The target is a DUF402 domain-containing protein from Mycobacterium.

Target sequence: MRAVDEYAVHPWGLYLARPTPGRDQFHYLQSWLLPSLGLRATVFHFNPGHERDHDHYLDIGEYVPGETVWRSEDHYLDIEVRTGSGAELADVDELLDAVHQGLLSQDVAELAIRRAVTAIDGLARNGYDLTHWLAGEGITLRWRDD

Starting binder sequence: RRKRAAWRIYLNGGSAFFVPVAPPPTPPLDSADQFAFYESFFERLEELYENSRNKRIVKEVLETLVRLFKKIIR

Predicted structure:
């Protein structure tokens, strides 16, 4: 359904880069899927007039590697990172409502919260610099220029 | 990003593509299960709070959980 321009498989994660046709705010994105941390880290390439701070967007979820097929599952929570400034966790109420509605189990919701807290603690210890934090975890993020 | 989204990501020897899948269903909690959920989850989150470096974030999660619990018992 959605094709990517480029991907790279590493022992610790999957890199993807693709255009985003039909979006008003951005025209390209790059993501790293990081199974051990339960994170998808995304950089958006914004259209002129829609620029934001040069920050990362982290989606909490389940990311399972496979030789030819990876599984990806979004668990509601996300973190907006402002490098050097802070990190903001969103959608806790949507996560808990999803458990009540039977869209998500209690165990998965707890794991999502633990993963979000772990990420924010790691960012805080590293000056809210995602790349620096992950380098200390043995994960080398590289981002393609605009 | 509205509800739980799930994908299969097929790697095809130099290209890749996403295929959406339905997430597996989970039965809704009944009222007894809801109380057990909140009790267990409070205990787990208090443990996380004690061990967390960023206690503010865990406190915000706990406060949200309390708000949702109060809506159920009213």
């Amino acid at each position: 359904m959605r094709a990517v321009d480029e991907y790279a498989v590493h022992p610790w994660g999957l890199y993807l880069a693709r255009p985003t046709p039909g979006r008003d705010q951005f025209h390209y994105l790059q993501s790293w899927l990081l199974p051990s941390l339960g994170l998808r880290a995304t950089v958006f390439h914004f259209n002129p007039g829609h620029e934001r701070d040069h920050d990362h967007y982290l989606d909490i979820g389940e990311y399972v590697p496979g030789e030819t097929v990876w599984r990806s599952e979004d668990h509601y929570l996300d973190i907006e990172v402002r490098t050097g400034s802070g990190a903001e966790l969103a959608d806790v109420d949507e996560l808990l409502d999803a458990v009540h509605q039977g869209l998500l189990s209690q165990d998965v919701a707890e794991l999502a919260i633990r993963r979000a807290v772990t990420a924010i603690d790691g960012l805080a210890r590293n000056g809210y610099d995602l790349t620096h934090w992950l380098a200390g975890e043995g994960i080398t993020l590289r981002w393609r220029d605009d | 990003r509205r509800k739980r989204a799930a994908w299969r990501i097929y790697l095809n020897g130099g290209s890749a593509f996403f295929v959406p899948v339905a997430p597996p269903p989970t039965p809704p909690l009944d009222s007894a299960d809801q109380f057990a959920f909140y009790e267990s989850f409070f205990e787990r989150l208090e443990e996380l709070y004690e061990n967390s470096r960023n206690k503010r974030i865990v406190k915000e999660v706990l406060e949200t959980l309390v708000r949702l619990f109060k809506k159920i018992i009213r």

All structures and outcomes described here are computed; none is an experimental measurement.

Step 1 replaces binder A with R at position 5 and R with Q at position 44. Predicted binding is unchanged, and the starting design remains the incumbent, or best so far. Strand position 5 keeps its backbone hydrogen bond to target D74. In the first helix, position 44 trades packing and a salt bridge with target E110 for a hydrogen bond to target R114, which may compensate.

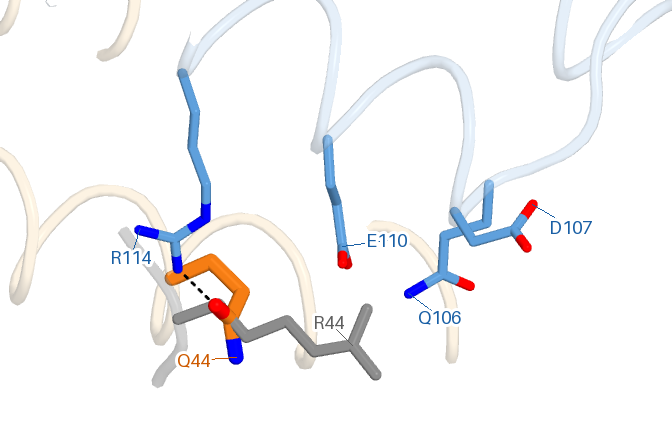
R to Q at position 44 near target E110 and R114, with the old side chain gray, the new one orange and target residues blue. These views use one predicted model apiece and draw its polar contacts as dashes; some don't hold up in repeat predictions, and the text doesn't count them.

Step 2 changes R to M at position 8, F to R at 41 and V to L at 58. Predicted binding is reduced, with no reliable docking, and the set is dropped. The original residues lie against target V69 and R71 (position 8), L96, A109, E110 and I113 (41), and V117 (58). A charge in the largely nonpolar site around 41 may be costly, but is not tested alone.

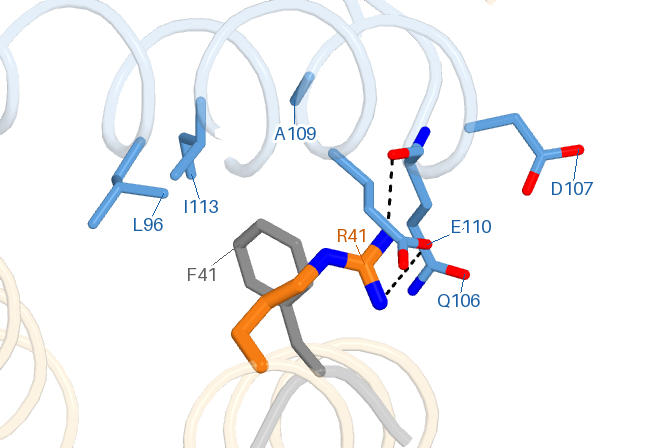
F to R at position 41, with target L96, A109, E110 and I113.

Step 3, L to I at position 48, leaves predicted binding about the same, so L stays. Both isomers rest on target R114 and V117, suggesting that this helix position tolerates either shape.

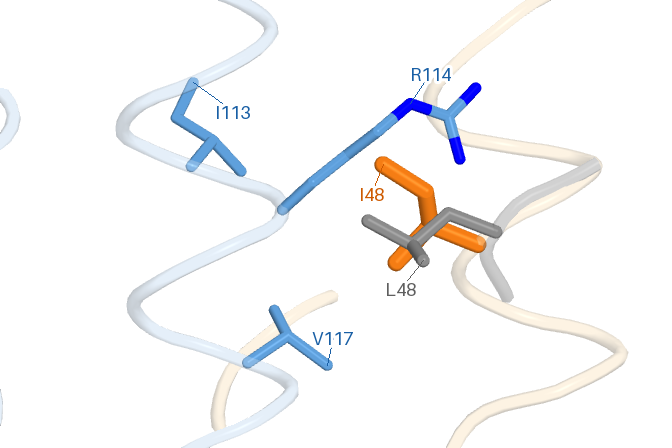
L to I at position 48, with target R114 and V117.

Step 4 is F to I at position 41. Predicted binding is essentially unchanged, and the incumbent stands. The smaller side chain keeps target E110 and I113 but loses L96 and A109, while binder F37 picks up L96. A ring at 41 appears dispensable.

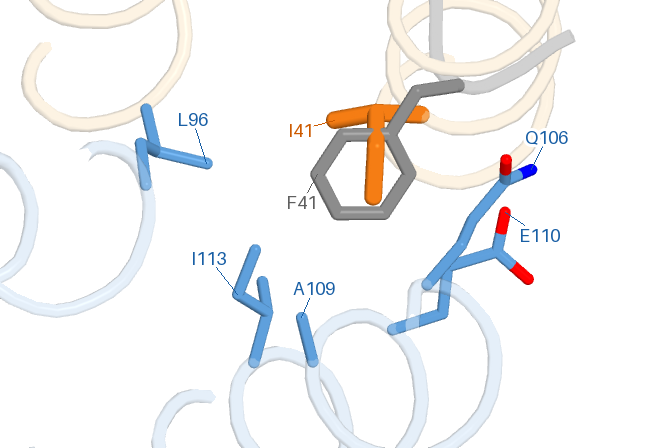
F to I at position 41, with target L96, A109, E110 and I113.

Step 5 makes F to Y at position 37, in the first helix. Predicted binding is improved, and this design becomes the incumbent. The ring still lies against target V99 and Q106, and the residue's backbone now hydrogen-bonds to Q106. Binder R1 gains a salt bridge to target E94, while binder R53 loses target D121 and R125. The contacts show no direct role for the added hydroxyl.

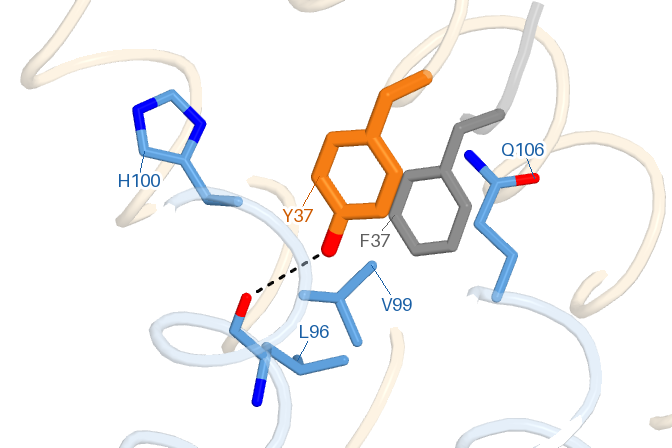
F to Y at position 37, with target V99 and Q106.

Step 6 pairs A to R at position 5 with T to R at 64. With predicted binding unchanged, neither is kept. Binder R5 bonds to target D74 through its backbone only. In the second helix, R64 forms a salt bridge with target D93 but loses L96, and binder R1 loses target E94. Gains and losses may cancel.

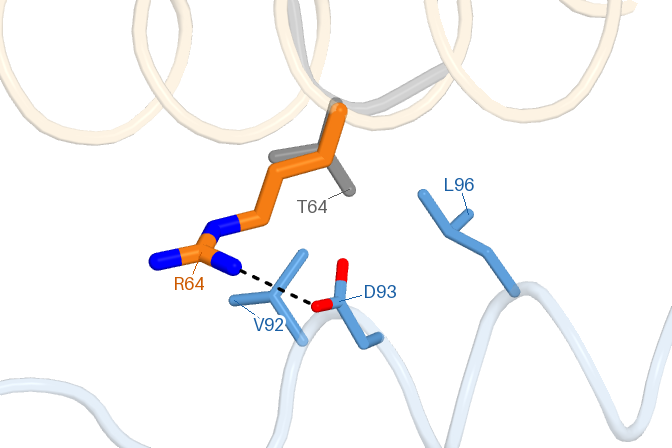
T to R at position 64, with target V92, D93 and L96.

Step 7 combines K to I at position 3, R to Q at 4, R to W at 8 and Y to I at 10. Predicted binding is reduced and the binder's placement becomes uncertain, so the incumbent stays. Beforehand, binder R4 contacts target Y76, while R8 and Y10 cover target V69. Disturbing this loop and strand together may weaken their anchoring.

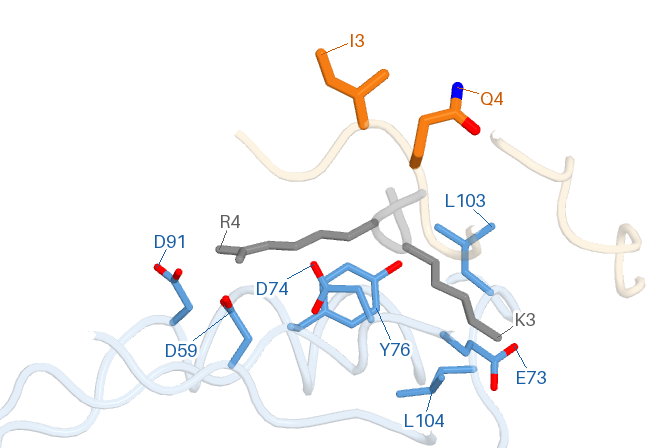
R to Q at position 4 and K to I at 3, with target E73, D74 and Y76.

Step 8 introduces R to F at position 4, Y to H at 37 and V to F at 61. These are discarded, as predicted binding is reduced and no dependable complex emerges. The original residues touch target Y76 (position 4), V99 and Q106 (37), and V92 and I113 (61). A ring may crowd the site at 61, though any of the three could be responsible.

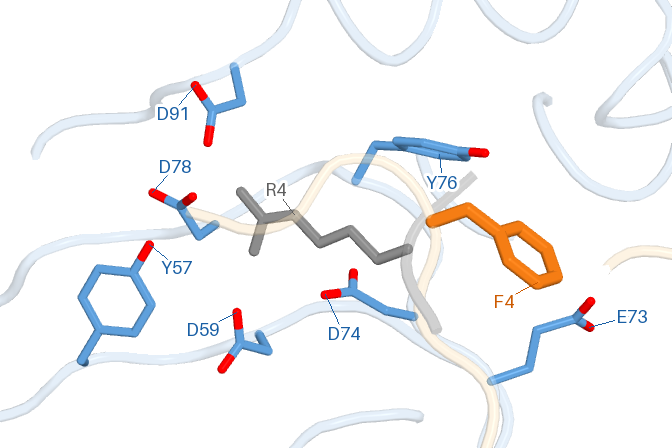
R to F at position 4, with target E73, D74 and Y76.

Step 9 brings N to Q at position 54 and L to F at 68. Predicted binding is improved, and both are carried forward. Loop residue N54 only grazes the target, whereas the longer Q lies against target V117, I120 and D121 and hydrogen-bonds to D121. Binder R53 also gains a salt bridge to that aspartate, and F68 keeps target L96 and D97. The extra reach at 54 is a plausible cause, although the replacements are not separated.

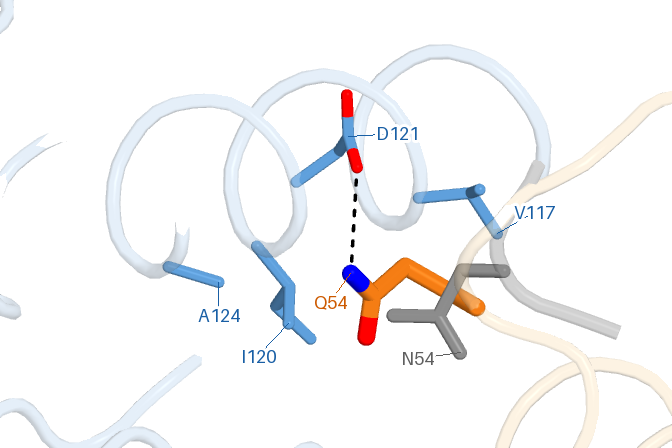
N to Q at position 54, with target V117, I120 and D121.

Step 10 is F to L at position 18, in the second strand. The result is improved predicted binding and a new incumbent. The backbone hydrogen bond to target R2 survives, but packing against target R2, V4 and L16 is lost. Elsewhere, binder K3 gains a backbone hydrogen bond with target Y76 and a salt bridge with D91. The smaller residue may let the binder settle differently; local contacts do not explain the gain.

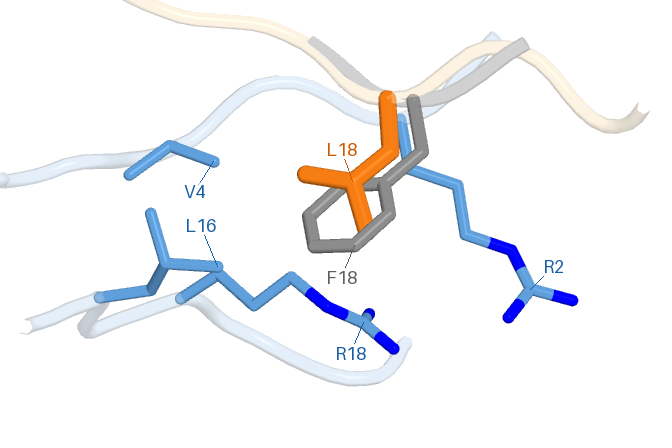
F to L at position 18, with target R2, V4 and L16.

Step 11 changes P to K at position 28, D to E at 33, F to M at 41 and V to I at 61. Predicted binding is improved, and all four enter the incumbent. Binder I61 adds target L89 to V92 and I113, plausibly filling this nonpolar patch better. M41 retains target Q106 and E110 but gives up L96 and I113, while binder Y37 gains a hydrogen bond to the backbone of target L96. K28 only brushes the target and E33 has no lasting contact. Credit cannot be assigned individually.

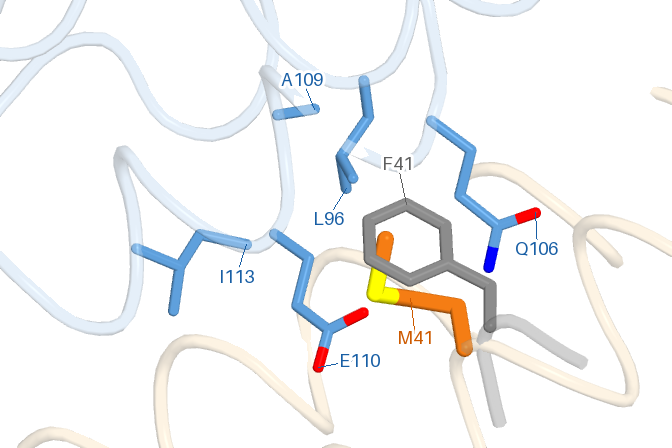
F to M at position 41, with target L96, Q106, E110 and I113.

Step 12 makes A to V at position 5, R to K at 8, G to S at 13 and E to S at 47. Predicted binding is sharply reduced, and the set is dropped. Binder V5 keeps its backbone bond to target D74 but no longer packs there, and K8 loses target R71. Position 13 loses its backbone hydrogen bond to target Y7, perhaps because the turn needs glycine's flexibility, and 47 loses a salt bridge to target R114. These losses may add up.

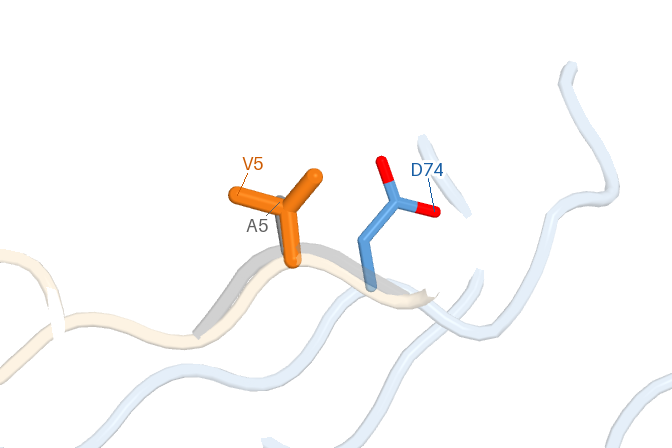
A to V at position 5, with target D74.

Step 13 combines A to R at position 5, P to Q at 25 and Y to F at 49. Predicted binding is improved, making this the incumbent. Binder R5 now adds a salt bridge to its backbone bond with target D74. In the long loop, Q25 meets target L103 and T26 gains a backbone hydrogen bond with target G102. F49 makes no sustained target contact. Since R5 brings no net gain in steps 1 and 6, its benefit, if any, seems to depend on context.

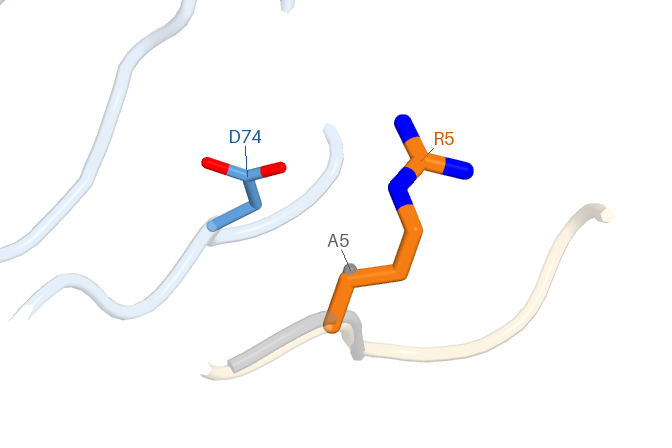
A to R at position 5, with target D74.

Step 14 pairs L to R at position 48 with I to L at 72. A large reduction in predicted binding follows, and neither is kept. Binder R48 sits beside the like charge of target R114, while L72 rests on target H100. Repulsion is a likely cause, consistent with the tolerance of uncharged I at 48, but is not isolated.

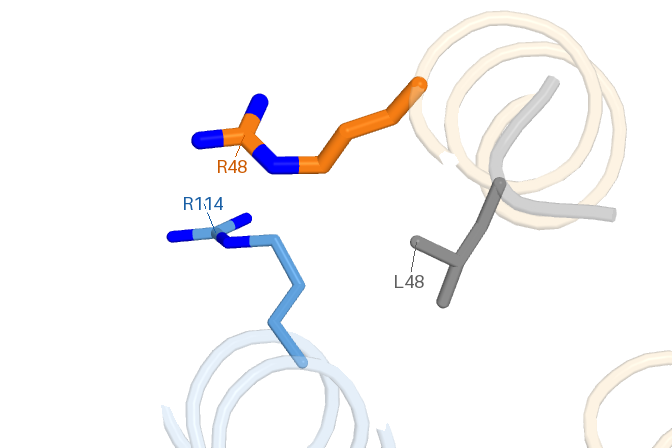
L to R at position 48 beside target R114, with the old binder overlaid on the new pose.

Step 15 changes L to R at position 29, R to Q at 53, F to M at 68 and I to R at 72. Predicted binding is greatly reduced, and the incumbent stands. Loop position 29 leaves target V99 and H100 for Q106, position 53 loses its salt bridge with target D121, and 68 loses target D97 and H100. A new salt bridge from binder R72 to target D97 apparently cannot compensate.

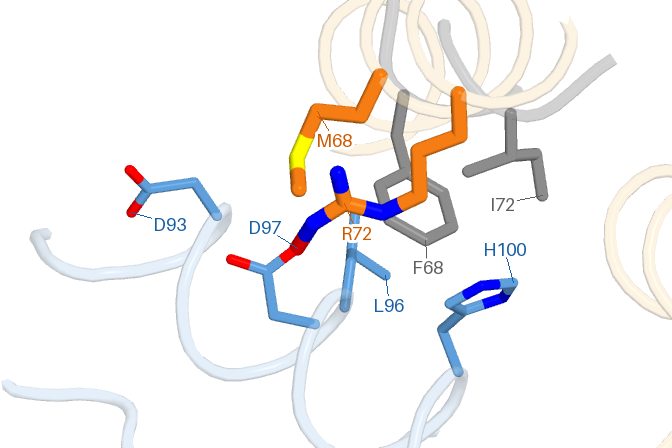
F to M at position 68 and I to R at 72, with target L96, D97 and H100.

Step 16 is T to R at position 64 alone. Predicted binding is strongly reduced, so T stays. Unlike in step 6, the arginine forms no salt bridge with target D93 and touches only V92. Binder L29 also loses target V99, and Y37 its bond to target L96. The long, charged side chain may be tolerable only when it finds a partner.

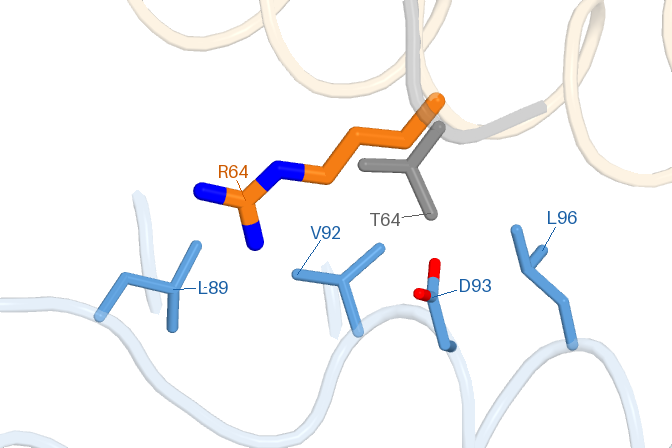
T to R at position 64, with target V92, D93 and L96.

The best design overall comes from step 13 and includes the replacements of steps 5, 9, 10 and 11. Its predicted binding is much improved over the start, and its interface is modelled with confidence.

Final binder sequence: RRKRRAWRIYLNGGSAFLVPVAPPQTPKLDSAEQFAYYESMFERLEELFENSRQKRIVKEILETLVRFFKKIIR

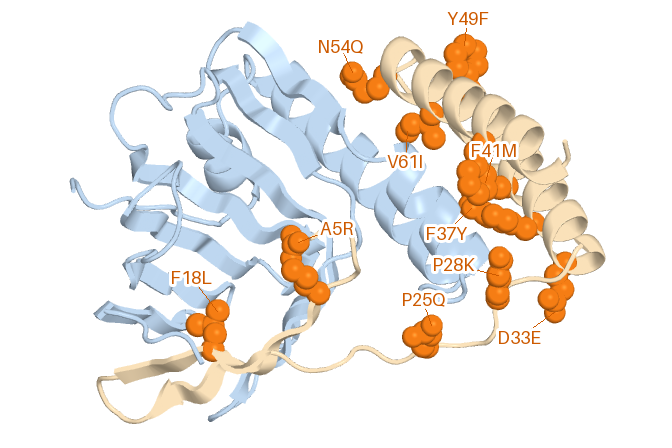
The final complex, with the target pale blue, the binder pale orange and side chains that differ from the start as orange spheres.

The predictions favor a binder whose strands pair by backbone hydrogen bonds: positions 5, 7, 9 and 11 with target D74, S72, W70 and T68, and positions 16 and 18 with target V4 and R2. Arginines at binder positions 2, 4 and 5 complement target E94, E73 and D74, and L is preferred over F at 18.

Against the target's helices, the predictions favor nonpolar residues at binder positions 29, 61, 65 and 68, covering target L89, V92, L96, V99, H100 and I113. Y suits binder position 37, while 41 accepts F, I or M. Binder Q54 and R53 engage target D121.

The clearest replacement to avoid in the final design is R at 64. On weaker evidence from combined replacements, the predictions also disfavor arginine at 29, 41 and 48, a ring at 61, and the loss of binder R4, R8 or G13.